Biochemist: The target's only tyrosine sits at the end of a helix, amid charged residues. The protein is an ANTAR domain-containing protein from Lentzea, possibly just one domain of it, and the binder is an antibody Fv, numbered sequentially along each chain.

The target is: MATELDEPSSRQQRAIALEKLDNAVCTALAGIDEDEARRGLQEALAGCSAVHASVSPQVMGCVEAAGEHLRYGERMEARMLLTLAHRLLSRVSRPMAVPAPSTPGDVVLGR

The starting binder is: VH: QVQLQQSDAELVKPGASVKISCKASGYSFIFFFMHWAKQKPEQGLEWIGYIFPLIGETKYNEKFKGKATLTADKSSSTAYMQLNSLTSEDSAVYFCKRHRRGHWGQGTTLTVSS VL: DIQMTQSPASLSVSVGETVTITCRASENIDSDLAWYQQKQGKSPQLLVYAASNLVDGVPSRFSGSGSGTQYSLKINSLQSEDFGSYYCQHYNWDPQTFGGGTRLEIK

In silico complex, binder last:
Amino acid sequence: MATELDEPSSRQQRAIALEKLDNAVCTALAGIDEDEARRGLQEALAGCSAVHASVSPQVMGCVEAAGEHLRYGERMEARMLLTLAHRLLSRVSRPMAVPAPSTPGDVVLGR
Amino acid sequence: QVQLQQSDAELVKPGASVKISCKASGYSFIFFFMHWAKQKPEQGLEWIGYIFPLIGETKYNEKFKGKATLTADKSSSTAYMQLNSLTSEDSAVYFCKRHRRGHWGQGTTLTVSS
Amino acid sequence: DIQMTQSPASLSVSVGETVTITCRASENIDSDLAWYQQKQGKSPQLLVYAASNLVDGVPSRFSGSGSGTQYSLKINSLQSEDFGSYYCQHYNWDPQTFGGGTRLEIK
């Protein structure tokens, strides 16, 4: 066995890629630089693709739409989409210990 | 290839309600906000509000609260705006649009006449 | 609510002239401002977003500038296809109000 050592399995590599995507989402939520946020999201999505991590259609849609809003400086719409993406990603990985302080408006929930 | 097809012009009486539709194609409908705007000749554009179809969240210009109700049908990729208690002041062209760069619908002319 | 004051309301100019349209916001909108062109009987078309970013395909004779509460759209060397109506809109907070518009007509 030339390489029985601690190389991450395909499942571990995909889990790591999904965690990096969630980290990029959280970083985008915390930052104010739209271009840096878009780059981080794009890089994390590419990382998921490179290891064939299965990004759900809902997460993919939210992240891509958020990137388009960020391109036009539409921060509030992007934050709503990224908050939802984070919540969806948390159901696949470790639960987030800190609630997002700038959550989407609760107009629907507050009715 | 993004297209927003709005329903036909409406002629209605004062006090009635109308429901204008905006059918989307060429993109993932539920992940993008759908905005609505009102335009009267000579008076320019007014923002009515938006709906985020994925979760049904809406926001309204205070001027249109109680006048307009925004809904979306995810399965048909169609957004709706209902206008209630119509008066002549509601006579206008109404547009749907996907975010700022996105496409605008062709407009729906509403005429409120006795 | 953030009010947008757009000026002038109308302008008669000749092809080749340079035009400046202004919008003032009643409070800081942090460059969350768009400019639209609308031809008679057509839907509005986006020209500029984030105050100064030109949409792909819009001629370079158009430019947006400004920050805080003061914003401008400039059209250098006006062409015949540039006549129509122009609107600013902020999207900093709800409601996302439009300016009153500027009708640009051939002199």

Structural biologist: Every structure and every effect on binding here comes from computation, not experiment.

Biochemist: Is there any binding benefit from heavy Phe31→Met in CDR-H1?

Structural biologist: None. It's a large predicted liability. Phenylalanine lies against target Gln58, Gly61 and Cys62, while methionine yields no reliable pose, so its contacts are unknown. A flat ring may suit the helix surface that glycine leaves open.

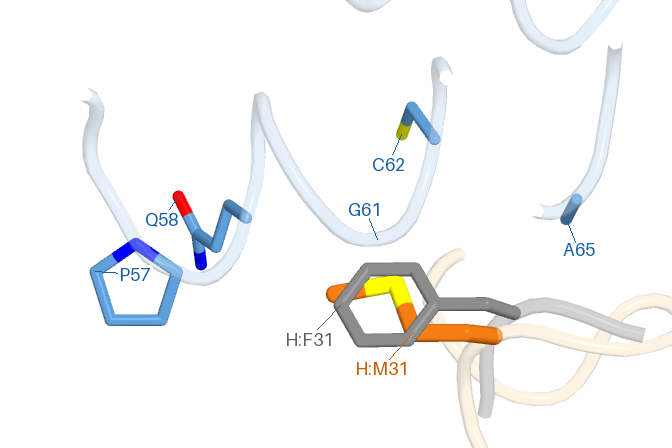
Heavy Phe31→Met beside target Gln58, Gly61 and Cys62, with the old side chain gray, the new one orange and target residues blue. In every panel, a dashed line is a polar contact in that particular model; only those that persist from model to model count as bonds in the text.

Biochemist: Does heavy Phe31→Tyr with heavy Arg100→Glu in CDR-H3 give the target a stronger partner?

Structural biologist: No, an equivalent one by prediction. Tyrosine keeps the ring's contacts and hydrogen-bonds to the target Pro57 backbone. Heavy position 100 gives up salt bridges to target Glu74 and Glu77, instead touching Tyr72 and bringing negative charge near Glu74. Gains and losses may cancel.

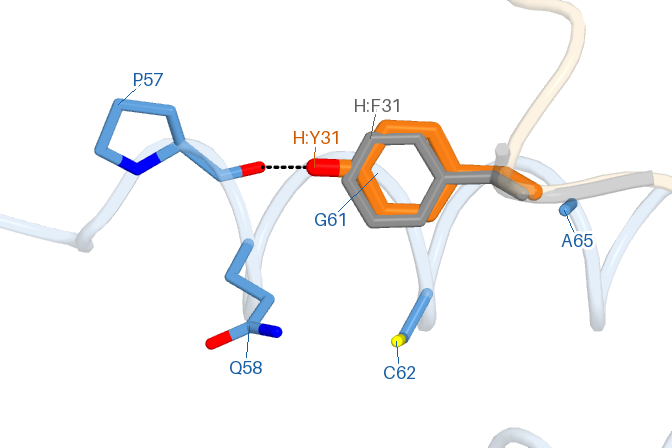
Heavy Phe31→Tyr beside target Pro57, Gln58, Gly61 and Cys62.

Biochemist: Where does the variant with heavy Gly56→Asn, Glu57→Ser and His99→Gln stand?

Structural biologist: Level with the starting design in predicted binding. In CDR-H2, position 56 makes no steady contact either way, and serine loses most of glutamate's packing on target Met80 and Val108. In CDR-H3, histidine's contacts with target Glu68, His69 and Tyr72 go, and glutamine only grazes Glu74 and Glu77. Those contacts seem dispensable.

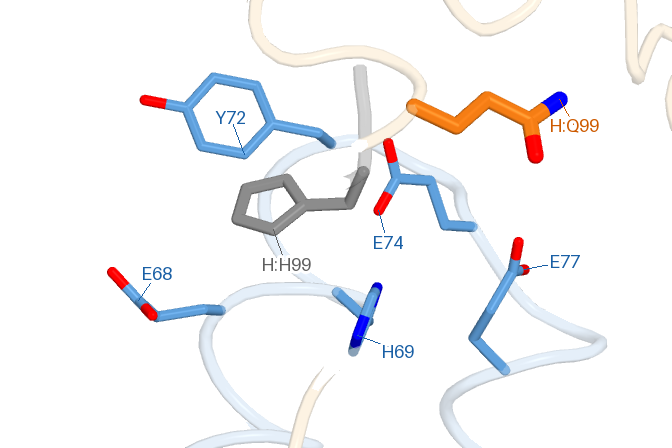
Heavy His99→Gln with target Glu68, His69, Tyr72, Glu74 and Glu77.

Biochemist: Does heavy Gly56→Asp alone make it bind better?

Structural biologist: No, predicted binding stays about the same. Neither residue holds onto the target. Light Tyr91 loses its hydrogen bond to the target Tyr72 backbone, at no evident cost.

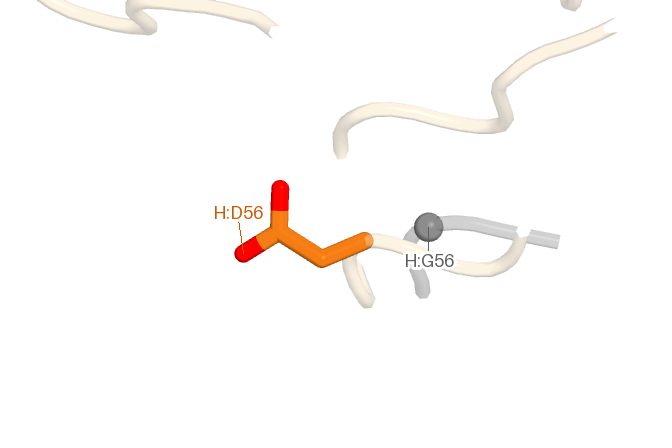
Heavy Gly56→Asp, with no target residue close enough to draw.

Biochemist: Is the heavy His99→Thr variant tighter or looser?

Structural biologist: Much tighter, the model says, and it becomes the best design so far. Threonine keeps only the packing on target His69, dropping Glu68 and Tyr72. Next door, heavy Arg100 loses its salt bridge to target Glu74 but packs on Glu77, and heavy Arg101 trades a hydrogen bond to Tyr72 for one from its backbone to Glu74. I infer that a small, branched side chain lets the loop settle better.

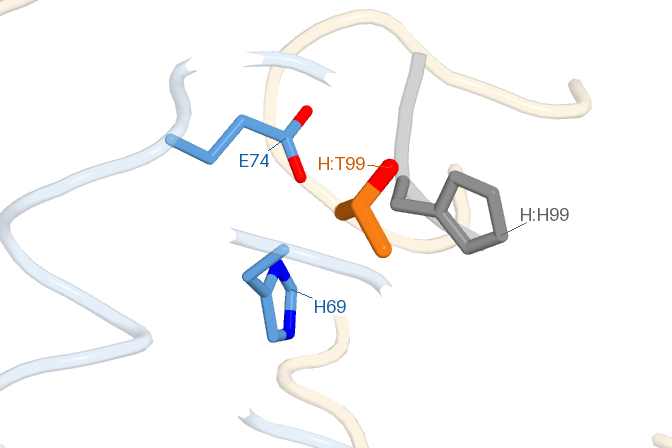
Heavy His99→Thr near target His69 and Glu74, with the old binder laid onto the new pose.

Biochemist: Should I prioritize adding heavy Gly56→Phe, Glu57→Tyr and Lys59→Ser?

Structural biologist: No, predicted binding falls sharply. Glutamate's packing on target Val107 and lysine's faint contact with Gly105 vanish, and none of the new CDR-H2 residues makes steady contact. The pose shifts, and heavy Arg101 lets go of target Glu74, though heavy Arg100 regains its salt bridge there. No single edit can be blamed.

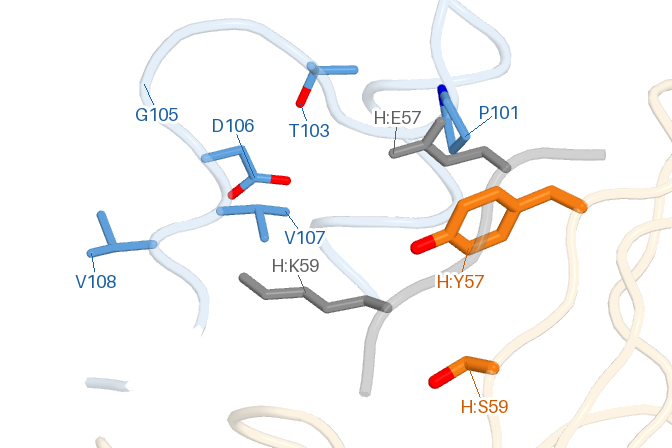
Heavy Glu57→Tyr and Lys59→Ser near target Gly105, Asp106, Val107 and Val108.

Biochemist: Any benefit from heavy Phe52→Tyr in CDR-H2 with light Asp30→Gly in CDR-L1?

Structural biologist: None; the pair is predicted to be a serious liability. The phenylalanine rests on target Leu81 and the aspartate forms a salt bridge with Arg75, but the variant has no trustworthy pose. A hydroxyl in a nonpolar patch or the lost charge could each be responsible.

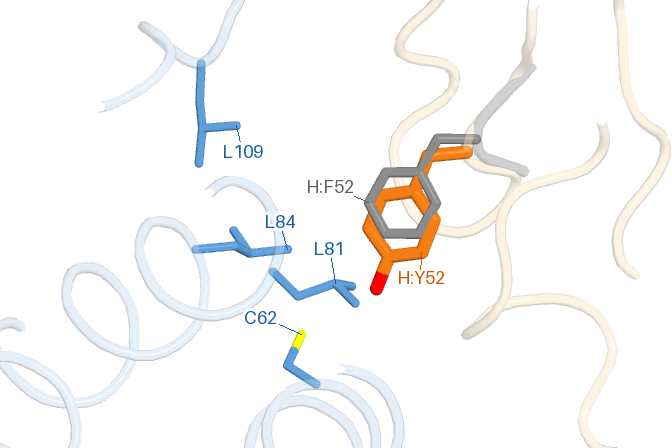
Heavy Phe52→Tyr near target Cys62, Leu81 and Leu84.

Biochemist: Would heavy Arg100→Gly with light Tyr91→Phe in CDR-L3 make a stronger partner?

Structural biologist: Yes, a stronger predicted partner, and both edits carry forward. Glycine surrenders the salt bridge to target Glu77 but hydrogen-bonds to Glu74 through its backbone. Phenylalanine stays on Glu74, exchanging the hydrogen bond to Tyr72 for backbone bonds with Arg75 and Met76. The pose shifts, bringing heavy His35 and Thr99 to target Glu77. Removing arginine's bulk may allow this, though neither edit is isolated.

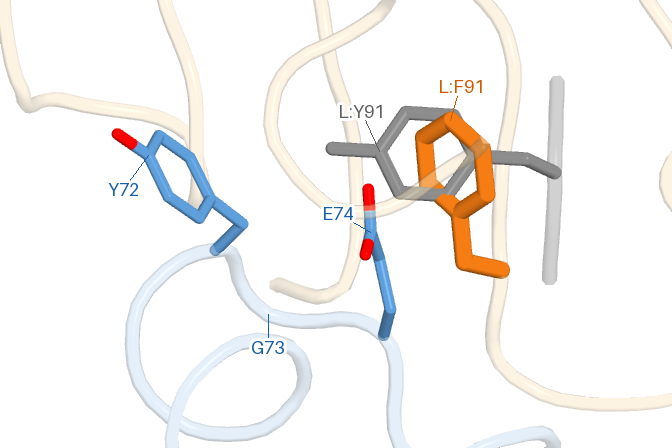
Light Tyr91→Phe beside target Tyr72, Gly73 and Glu74.

Biochemist: Where do heavy Gly100→Pro, light Phe91→Tyr and light Gln96→Arg leave us?

Structural biologist: Ahead in computed binding, so this is now the best design so far. Proline replaces glycine's hydrogen bond with packing on target Glu68, His69 and Tyr72. The restored tyrosine again bonds to the target Tyr72 backbone, and in CDR-L3 arginine turns glutamine's hydrogen bond to target Glu77 into a salt bridge. Heavy Arg101 regains its backbone bond to target Glu74, while heavy Arg98 loses its salt bridge to Glu68. A stiffer loop and a matched charge could both contribute.

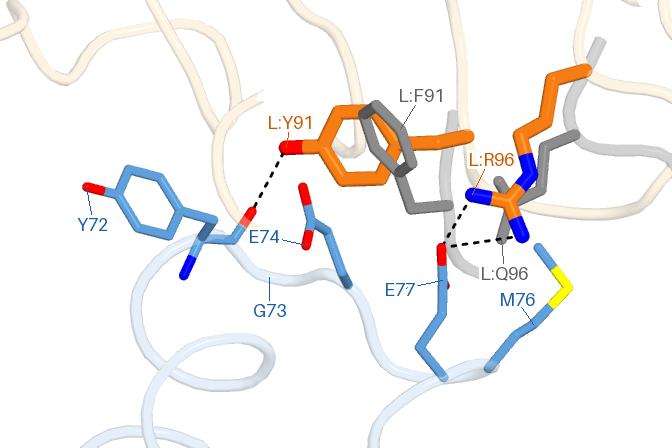
Light Phe91→Tyr and Gln96→Arg with target Tyr72, Glu74 and Glu77.

Biochemist: Do light Tyr49→Ile in the framework and light Ala50→Leu in CDR-L2 improve binding?

Structural biologist: No, it's predicted to bind worse. Isoleucine still meets target Tyr72, and leucine covers Tyr72 and Gly73 where alanine hardly reached. Heavy Arg101 switches its hydrogen bond from target Glu74 to Tyr72. Extra aliphatic contact may be a poor substitute for an aromatic ring.

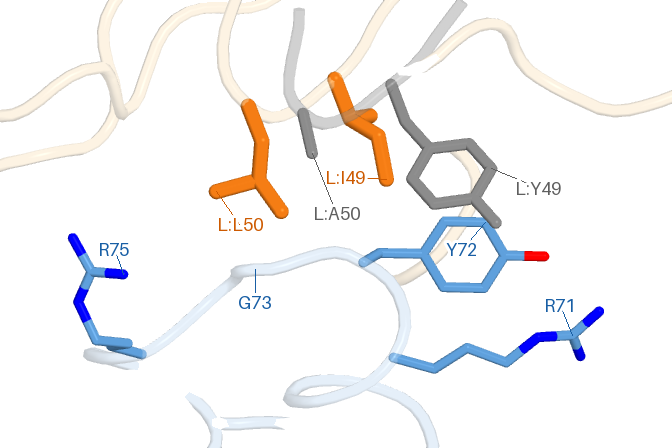
Light Tyr49→Ile and Ala50→Leu near target Arg71, Tyr72 and Gly73.

Biochemist: Tighter or looser with heavy Phe31→Tyr, light Tyr49→Ala and light Asn92→Asp?

Structural biologist: Looser, as modelled. Heavy Tyr31 again adds its bond to target Pro57, alanine offers Tyr72 only a methyl group, and CDR-L3 position 92 still just brushes Arg75 and Met76. Light Asp56 gains a salt bridge to target Arg71, but heavy Thr99 and Arg101 lose their hydrogen bonds to Glu77 and Glu74. I suspect the missing ring, without proof.

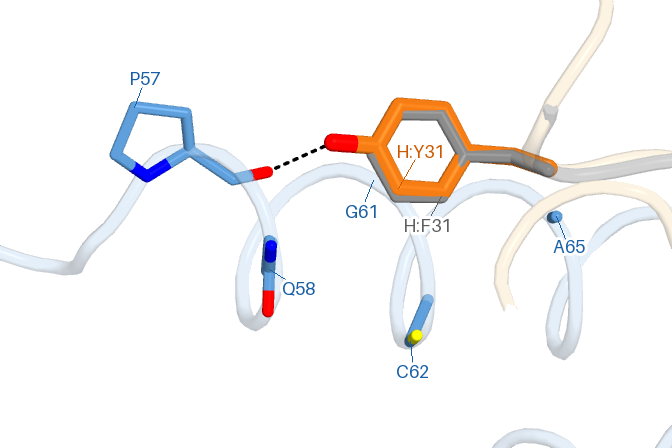
Heavy Phe31→Tyr against target Pro57, Gln58, Gly61 and Cys62.

Biochemist: Should I prioritize heavy Ile55→Glu in CDR-H2?

Structural biologist: No particular reason; predicted binding is unchanged. Isoleucine skims target Leu84 and Val108, whereas glutamate packs on Leu84. This position is probably peripheral enough to tolerate a charge.

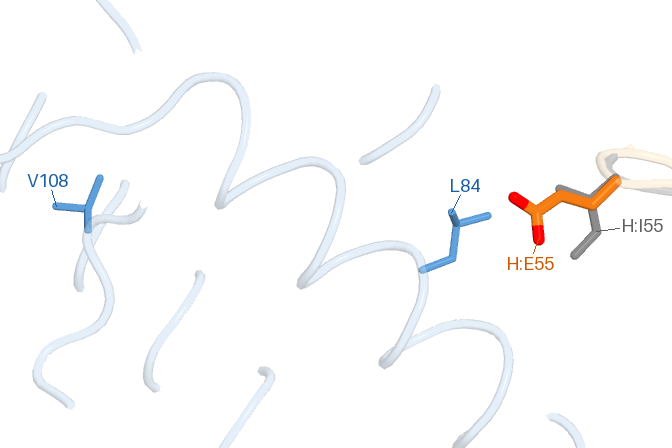
Heavy Ile55→Glu near target Leu84 and Val108.

Biochemist: Any benefit from heavy Phe31→Tyr with light Tyr49→Arg?

Structural biologist: None; they're a predicted liability. Heavy Tyr31 makes the same contacts as before. Arginine keeps the contact with target Tyr72 and hydrogen-bonds to the Arg71 backbone, but puts positive charge beside that arginine. Heavy Thr99 also loses its bond to target Glu77. Repulsion and the lost ring are plausible causes, though the tyrosine edit isn't ruled out.

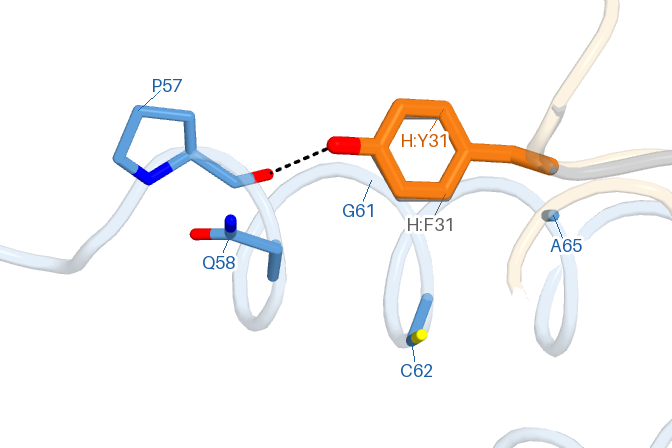
Heavy Phe31→Tyr with target Pro57, Gln58, Gly61 and Cys62.

Biochemist: Do heavy Phe32→His, light Asp32→Ser and light Tyr49→Trp give the target a stronger partner?

Structural biologist: No, a computed equivalent. Histidine loosens CDR-H1's packing on target Ala65, and serine in CDR-L1 reduces the Arg75 salt bridge to a hydrogen bond. Tryptophan covers both target Arg71 and Tyr72. That fits an aromatic preference at light 49, although the edits may offset one another.

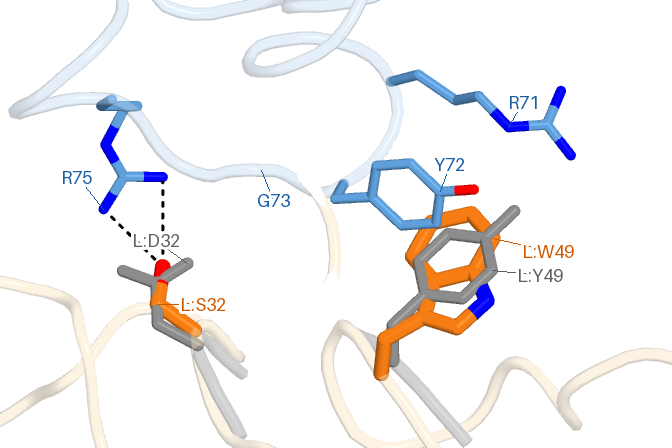
Light Tyr49→Trp and Asp32→Ser beside target Arg71, Tyr72 and Arg75.

Biochemist: Where does heavy Phe52→Leu stand?

Structural biologist: Level with the best design so far, by prediction. Leucine keeps the packing on target Met80 and Leu81, while heavy Tyr50 and Ile55 close in on Met80 and Leu84. This patch seems to need nonpolar bulk, with the ring optional.

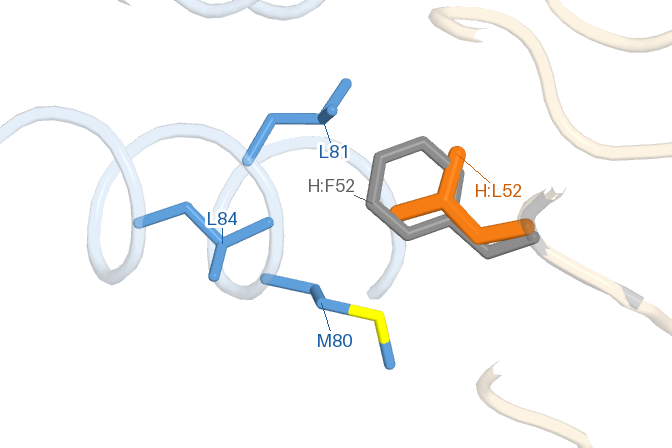
Heavy Phe52→Leu against target Met80, Leu81 and Leu84.

Biochemist: Does heavy Phe31→Val make it bind better?

Structural biologist: No, predicted binding is far worse. Valine reaches only target Gly61, losing Gln58 and Cys62, and heavy Pro100 comes off Tyr72. Taken with methionine, this suggests hydrophobicity alone can't replace the ring's broad face.

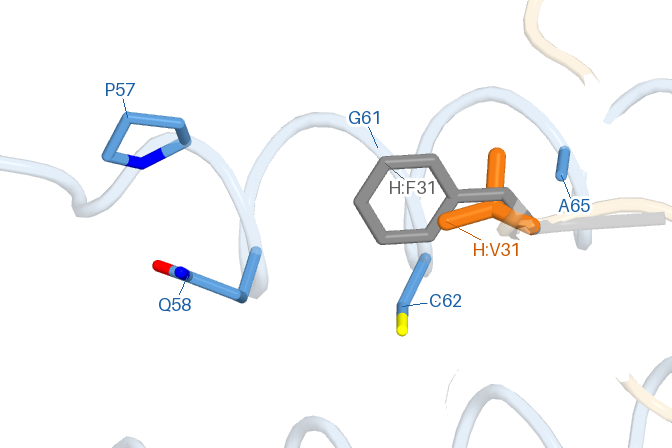
Heavy Phe31→Val near target Gln58, Gly61 and Cys62.

Biochemist: Which design is best overall?

Structural biologist: The one carrying heavy His99→Thr, heavy Arg100→Pro and light Gln96→Arg, with light Tyr91 restored. Its modelled interface is confident, and it is predicted to bind far better than the start.

Its sequence is: VH: QVQLQQSDAELVKPGASVKISCKASGYSFIFFFMHWAKQKPEQGLEWIGYIFPLIGETKYNEKFKGKATLTADKSSSTAYMQLNSLTSEDSAVYFCKRTPRGHWGQGTTLTVSS VL: DIQMTQSPASLSVSVGETVTITCRASENIDSDLAWYQQKQGKSPQLLVYAASNLVDGVPSRFSGSGSGTQYSLKINSLQSEDFGSYYCQHYNWDPRTFGGGTRLEIK

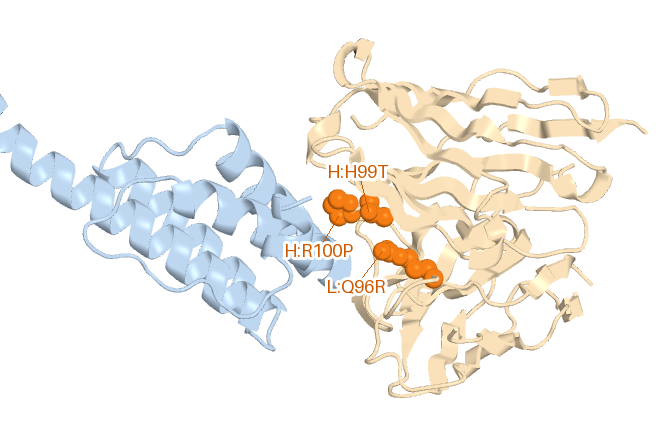
The whole final complex, with the target pale blue, the binder pale orange and side chains that differ from the start as orange spheres.

Biochemist: So what does this target want from a binder?

Structural biologist: The predictions favor an aromatic ring at heavy 31 over target Gly61, with phenylalanine the safest choice. They favor nonpolar packing on target Met80, Leu81 and Leu84, supplied by heavy Phe33, Leu54 and either phenylalanine or leucine at 52. CDR-H3 does best with compact residues: heavy Thr99 bonding to target Glu77, and heavy Pro100 against Glu68, His69 and Tyr72. In the favored design, light Arg96 and heavy His35 also meet target Glu77, light Asp32 pairs with Arg75, and light Tyr49 and Tyr91 hold Tyr72.

They argue against methionine or valine at heavy 31. Less firmly, since those edits come in groups, they disfavor non-aromatic residues at light 49, tyrosine at heavy 52 and paired aromatics at heavy 56 and 57.